Mutating a minibinder against Marinobacter glutaredoxin

The target is glutaredoxin from Marinobacter: MLHVFKRLFGDSTDTTNSEDSGSVHQQGLTLYYTPTCPFCAKVQWALVKHDLDIDKKNLLTSSGARDELVRGGGKPTVPCLRIERNGEDHWLYESDDIVAYLQKEAQANPRHQS

The starting binder is: SLFRLVVFRRADEFERSLRALRERIRNSSVDDDLKEFIFYTIDEMEEYLEYLRRAAERGDAERVMLLMAELRAMYSFVEFLLENGQQ

Structure prediction before any mutation:
């Protein structure tokens, strides 16, 4: 547990990387998760670090979320990022792949860059 | 029912603990991003308290036990982050 936590959050808690407190809700992204899953926590931490505001569905409390995940993504495991683009759904599993995707999203649509 | 009254009392006690926990975090030396992450988790625990009360009203003991276990795990996780995130 403790070593996994350090891998997820690292040693650095430097706040200078989050320069703008304003965030805009990102359309078409939904994170399926549970609050105490370490891999889910890694993804949620990435959302905070990149100042990304997306839809989230907690499998324990969001009615129908587990069924949606199984029908759309093919398996009930979390974390999973549902990506809705051009009328299509893509279901991305694996926390490292999700984090990499979110990092690219943040770089492509930075609130400070115009 | 007595079941509902016991669960509501526990929920009220837990809510008071969350208010105290928020103050501990505000006064801590953890960085602002980690505070934001922890506050999101505390907000979710408060939502769980609403679900807990609803389950108790229905007499759904299995759901009450599940939500209580999740609340305890979330609280422990926040304490872990606070303890290990201080400068």
């Amino acid at each position: 547990m403790l070593h996994v936590f350090k891998r997820l959050f690292g040693d650095s808690t430097d706040t200078t990387n989050s320069e703008d407190s304003g965030s805009v809700h990102q359309q078409g992204l939904t994170l399926y998760y549970t609050p105490t899953c370490p891999f889910c926590a890694k993804v949620q931490w990435a959302l905070v670090k990149h100042d990304l505001d997306i839809d989230k569905k907690n499998l324990l409390t969001s009615s129908g979320a587990r069924d949606e995940l199984v029908r759309g993504g093919g398996k009930p495991t979390v974390p999973c990022l549902r990506i809705e683009r051009n009328g299509e759904d893509h279901w991305l599993y694996e926390s490292d792949d999700i984090v990499a995707y979110l990092q690219k999203e943040a770089q492509a649509n930075p609130r400070h860059q115009s | 029912s007595l079941f509902r009254l016991v669960v509501f009392r526990r929920a009220d006690e837990f809510e008071r603990s969350l208010r105290a926990l928020r103050e501990r975090i505000r006064n801590s030396s953890v960085d602002d991003d980690l505070k934001e992450f922890i506050f999101y988790t505390i907000d979710e625990m408060e939502e769980y308290l609403e679900y807990l009360r609803r389950a108790a009203e229905r007499g759904d003991a299995e759901r009450v036990m599940l939500l209580m276990a999740e609340l305890r795990a979330m609280y422990s996780f926040v304490e872990f982050l606070l303890e290990n995130g201080q400068q």

All structures and outcomes here are computed predictions, plausible but never checked by measurement.

The first step changes glutamate 70 to aspartate in the starting binder, the initial template. Glu70, on the third helix, rests against the target's Leu60. How does this affect the bound state? It is predicted to be stabilised, and the variant becomes the template. Asp70 meets the target's Thr36, while the binder's Leu66 and Leu67 take over at Leu60. The shorter side chain may let these leucines meet, though contacts also change farther away.

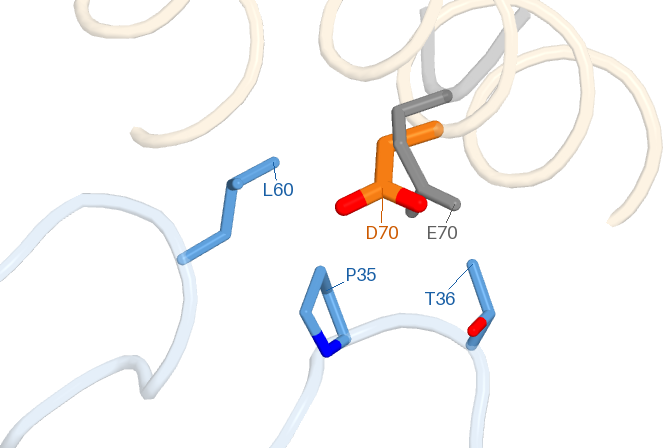
Glutamate 70 to aspartate, with the old side chain gray, the new one orange, and the target's Pro35, Thr36 and Leu60 blue. Only one of the repeated predictions is pictured each time, with dashes for its possible hydrogen bonds; only those that persist from model to model count as bonds in the text.

On the binder's second helix, Tyr51 touches the target's Thr61. Is changing tyrosine 51 to histidine going to make binding worse? No, better binding is predicted, and the mutation is kept. His51 still touches Thr61, so the contacts do not explain the gain.

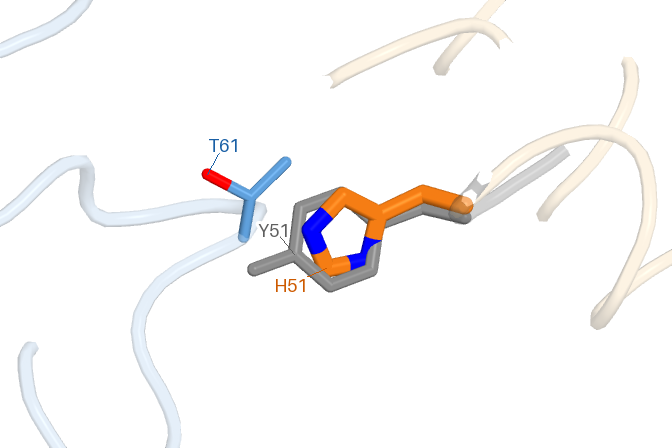
Tyrosine 51 to histidine, beside the target's Thr61.

Glu44, on the same helix, hydrogen-bonds to the target's Tyr33 and Asn58. Is binding preserved on changing glutamate 44 to aspartate? No, predicted binding is greatly reduced, and the template stands. Asp44 keeps the bond to Tyr33 but loses Asn58, and the binder's Leu66 and Leu67 leave the target's Leu60. One carbon shorter, aspartate probably cannot reach both partners.

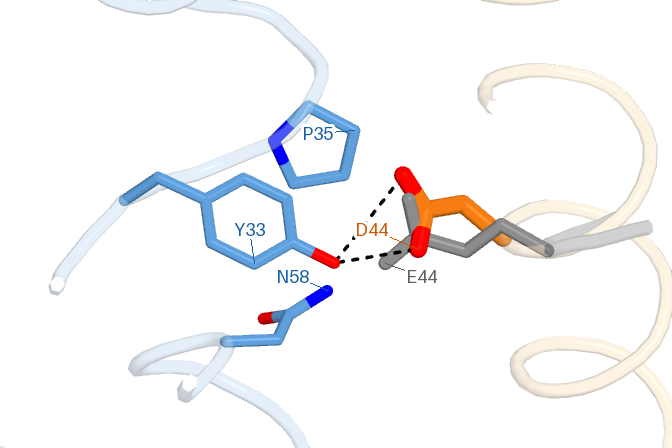
Glutamate 44 to aspartate, with the target's Tyr33, Pro35 and Asn58.

The next step pairs alanine 73 to leucine with methionine 74 to glutamine. These third-helix residues touch the target's Thr36 and Pro35, respectively. Would the variant bind less well than the template? Yes, far less well in the model, so neither mutation is kept. Leu73 still meets Thr36 and Gln74 touches both target residues, while the binder's Asp70 moves from Thr36 to Leu60. Crowding by leucine or a polar amide against proline could be responsible, but the two cannot be separated.

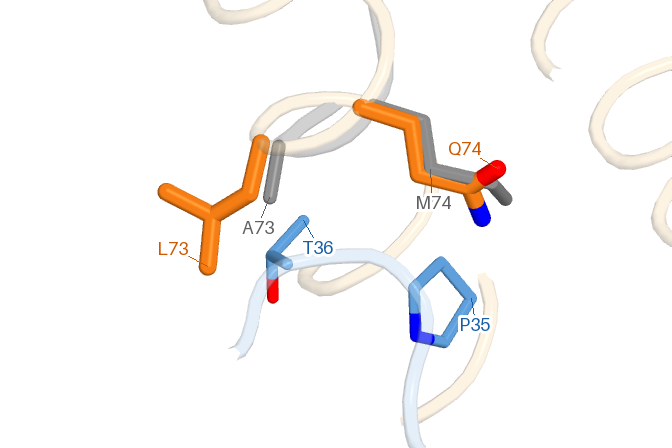
Alanine 73 to leucine and methionine 74 to glutamine, by the target's Pro35 and Thr36.

The binder's Arg16, on the first helix, has no lasting contact with the target, whereas its His51 touches the target's Thr61. What do arginine 16 to glutamate and histidine 51 to glutamate together do to affinity? They sharply lower the predicted affinity, and both are discarded. Neither glutamate holds a contact with the target. Losing the ring against Thr61 may matter, but so may the charge reversal at position 16.

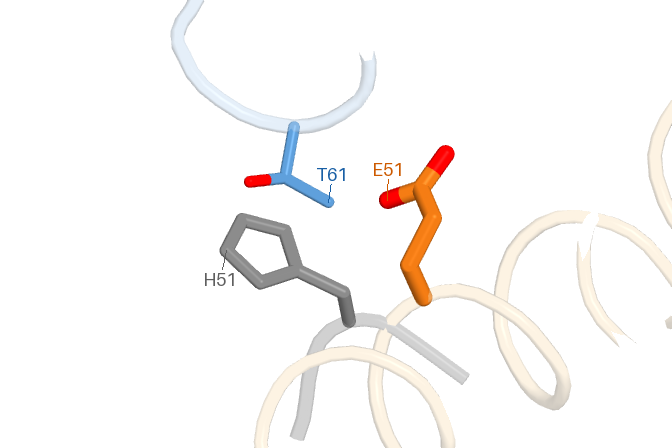
Histidine 51 to glutamate, near the target's Thr61.

The binder's Met74 lies against the target's Pro35. How would you characterise the impact of methionine 74 to phenylalanine on the bound state? The modelled complex is strongly destabilised, so Met74 stays. The variant cannot be placed reliably, leaving its contacts unknown. A rigid ring may not fit where flexible methionine does.

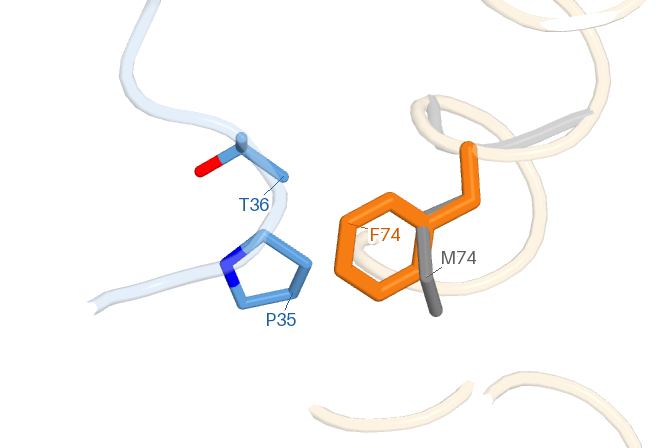
Methionine 74 to phenylalanine, overlaid on the template's pose by the target's Pro35 and Thr36.

Near the end of the binder's third helix, Asn84 grazes the target's Met1. Is the asparagine 84 to aspartate variant going to bind worse? Yes, it is predicted to bind far worse and is set aside. Asp84 touches the target's Val4, and the binder's Ala73 loses the target's Thr36. A charge may be unwelcome beside these nonpolar residues, although such small contact changes hardly explain so large a loss.

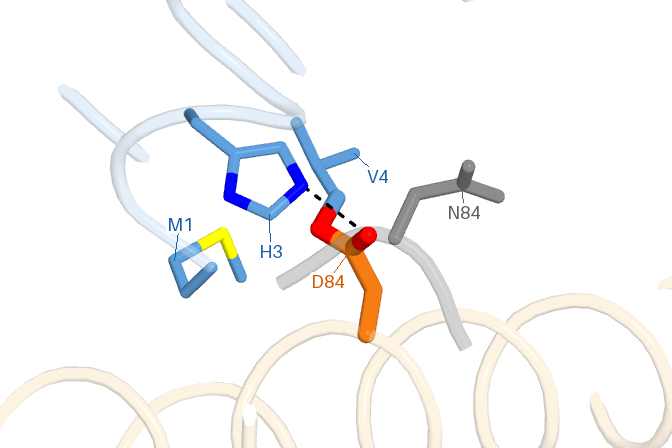
Asparagine 84 to aspartate, with the target's Met1, His3 and Val4.

On the binder's second helix, Glu36 touches the target's Val48 and sits near its similarly charged Asp51, while the binder's Thr41 has no consistent target contact. Would a variant changing glutamate 36 to lysine and threonine 41 to tyrosine bind less well than the template? No, it is expected to bind better, and it becomes the template. Lys36 keeps Val48 without the like-charge pairing, and Tyr41 brushes the target's Pro35 and Ala41. The binder's Phe37 also gains Ala41, and its Tyr48 gains Pro35. Relieved repulsion and closer packing are both plausible causes, and neither mutation can be credited alone.

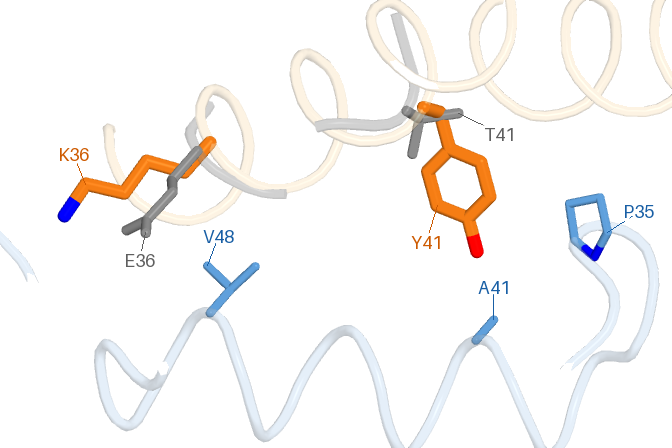
Glutamate 36 to lysine and threonine 41 to tyrosine, with the target's Pro35, Ala41 and Val48.

The binder's Glu44 still bridges the target's Tyr33 and Asn58. What does glutamate 44 to lysine do to affinity? Computed affinity falls steeply, and the template is unchanged. No dependable bound arrangement emerges. Lysine's charged amine cannot accept hydrogen bonds, so it probably cannot replace the carboxylate.

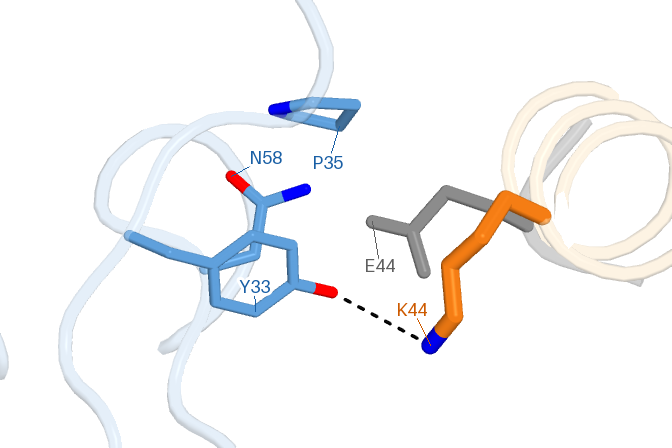
Glutamate 44 to lysine, with the target's Tyr33, Pro35 and Asn58.

The binder's Asp70 sits against the target's Thr36. Does binding survive the change of aspartate 70 to tryptophan? It is predicted to be much reduced, and Asp70 remains. The model finds no convincing way to seat this variant. The bulky ring system likely crowds the space around the target's Thr36 and Leu60.

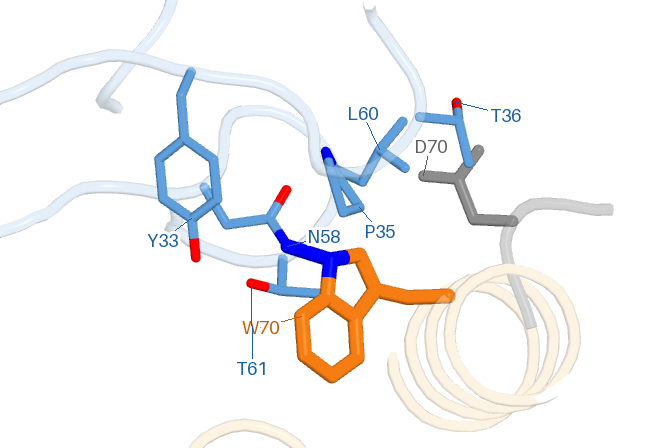
Aspartate 70 to tryptophan, among target residues including Pro35, Thr36 and Leu60.

Another step changes glutamate 44 to arginine, replacing the binder's hydrogen-bond partner for the target's Tyr33 and Asn58. Would this variant bind less well than the template? Yes, weaker binding is predicted, and it is dropped. Arg44 only skims Tyr33 and makes neither bond. Together with aspartate and lysine, this suggests that the site needs both glutamate's reach and its hydrogen-bond acceptors.

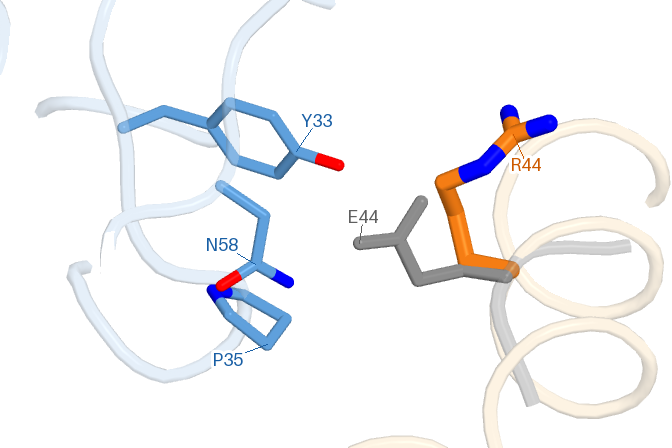
Glutamate 44 to arginine, with the target's Tyr33, Pro35 and Asn58.

On the binder's third helix, Arg63 hydrogen-bonds to the backbone of the target's Leu60, and Asn84 now rests on the target's Met1. What do arginine 63 to leucine and asparagine 84 to isoleucine do to affinity? Nothing meaningful: predicted affinity holds steady, and the template is retained. Leu63 lies against Leu60 without the bond, and Ile84 touches the target's Met1 and Phe5. The added nonpolar contact may offset the lost bond and some packing lost elsewhere, or both mutations may matter little.

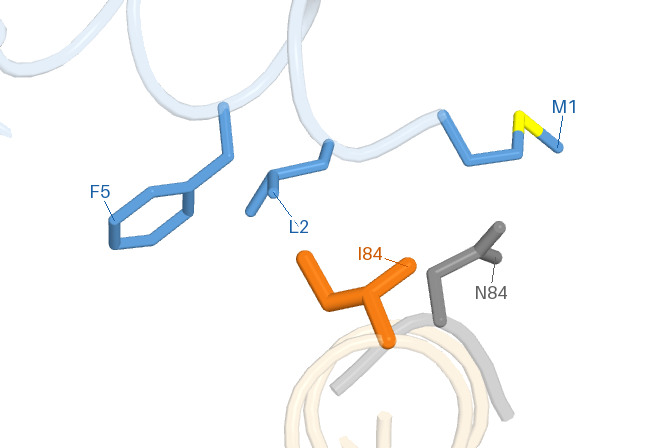
Asparagine 84 to isoleucine, with the target's Met1, Leu2 and Phe5.

The binder's Arg63 bonds to the target's Leu60 backbone, and its Asp70 touches the target's Thr36. How do arginine 63 to tyrosine and aspartate 70 to glutamate affect the bound state? Its modelled stability is essentially unaltered, and neither is adopted. Tyr63 keeps the backbone bond, while Glu70 bonds to Thr36 and touches Leu60, which loses the binder's Leu66. Since aspartate was preferred earlier, tyrosine may be compensating, but the template has also changed since then.

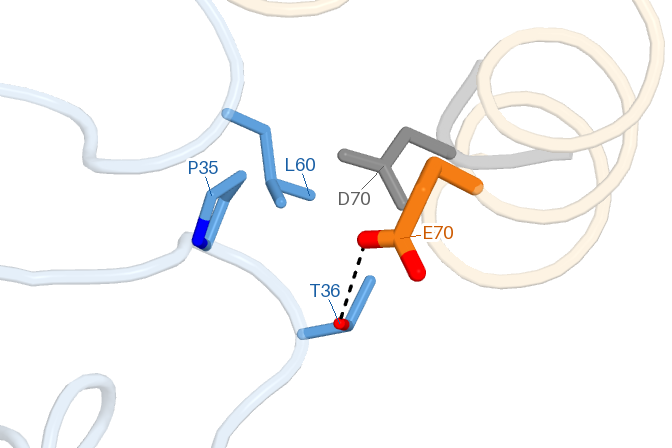
Aspartate 70 to glutamate, with the target's Pro35, Thr36 and Leu60.

Phe37, on the binder's second helix, nestles among the target's Phe9, Ala41, Gln44, Trp45 and Val48. Is the phenylalanine 37 to tryptophan variant going to bind worse? Yes, the prediction is worse, so Phe37 stays. Trp37 keeps all those neighbours except Phe9, but the binder shifts, and its Leu81 and Asn84 lose the target's Phe5 and Met1. The larger ring seems to fit only by pulling the binder off the target's N-terminal segment.

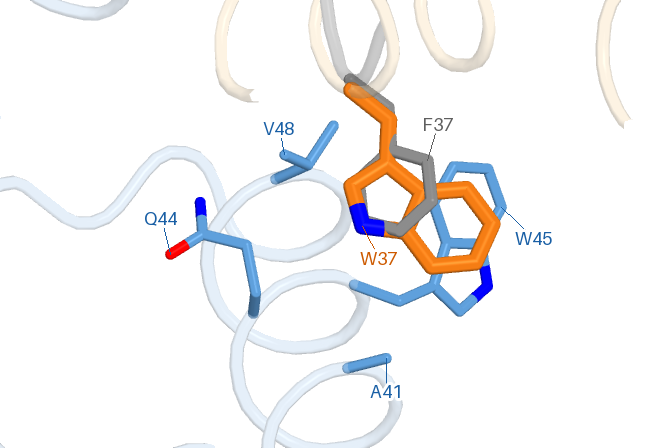
Phenylalanine 37 to tryptophan, with the template overlaid on the new pose by the target's Ala41, Gln44, Trp45 and Val48.

Farther along that helix, Tyr48 contacts the target's Pro35, Leu60 and Thr61 and hydrogen-bonds to its Asn58. Is binding preserved in the tyrosine 48 to arginine variant? No, computed binding is greatly reduced, and Tyr48 is retained. The variant's placement is too uncertain to assign contacts. Flexible, charged arginine probably cannot reproduce the ring's packing and its precisely held hydroxyl.

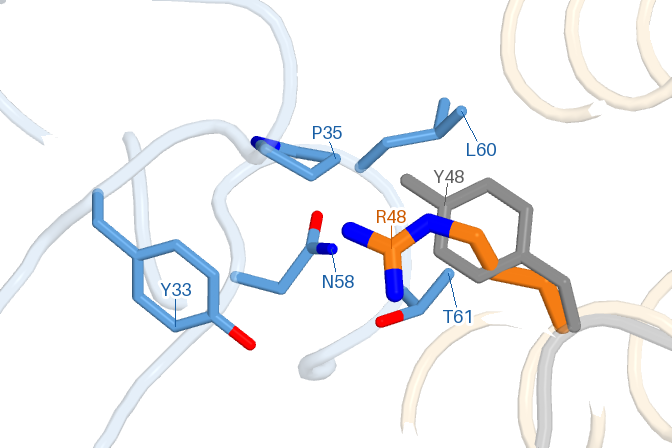
Tyrosine 48 to arginine, overlaid on the template's pose by the target's Pro35, Asn58, Leu60 and Thr61.

Tyr40, also on the second helix, touches the target's Gln44 and Lys56 and hydrogen-bonds to the latter, while the binder's Arg63 bonds to the target's Leu60 backbone. Would changing tyrosine 40 to phenylalanine and arginine 63 to isoleucine weaken binding? No, the variant is expected to bind about as well, and the template stands. The binder shifts, Phe40 touches the target's Tyr33, Gln44 and Lys56, and Ile63 has no regular partner. Both hydrogen bonds disappear, suggesting that they contribute little or that new packing compensates.

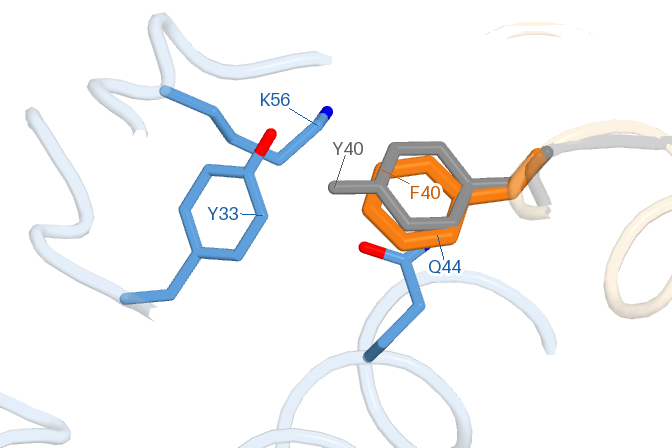
Tyrosine 40 to phenylalanine, with the template overlaid on the new pose by the target's Tyr33, Gln44 and Lys56.

The best design carries glutamate 36 to lysine, threonine 41 to tyrosine, tyrosine 51 to histidine and glutamate 70 to aspartate, and is predicted to bind far better than the start. Its sequence is: SLFRLVVFRRADEFERSLRALRERIRNSSVDDDLKKFIFYYIDEMEEYLEHLRRAAERGDAERVMLLMADLRAMYSFVEFLLENGQQ

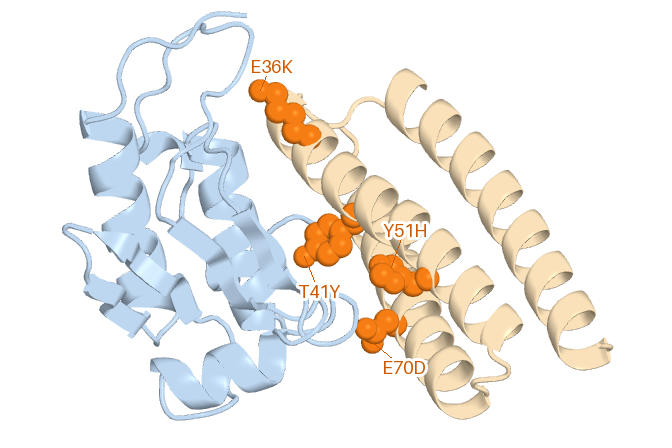
The final complex, with the target pale blue, the binder pale orange and the mutated side chains as orange spheres.

The predictions favor a binder anchored by its second helix: Phe37 in the largely nonpolar patch around the target's Trp45, Glu44 bridging the target's Tyr33 and Asn58, and Tyr48 combining ring packing with a hydrogen bond. Histidine is preferred to tyrosine at binder position 51, and Lys36 with Tyr41 helps as a pair. On the third helix, they favor flexible Met74 against the target's Pro35, and a compact Asp70 that leaves the target's Leu60 to the binder's Leu66 and Leu67.

Binder position 63 appears tolerant, as do 40 to phenylalanine and 84 to isoleucine, though only paired mutations show this. The predictions disfavor larger rings at 37, 70 and 74, a shorter or positive side chain at 44, arginine at 48 and aspartate at 84.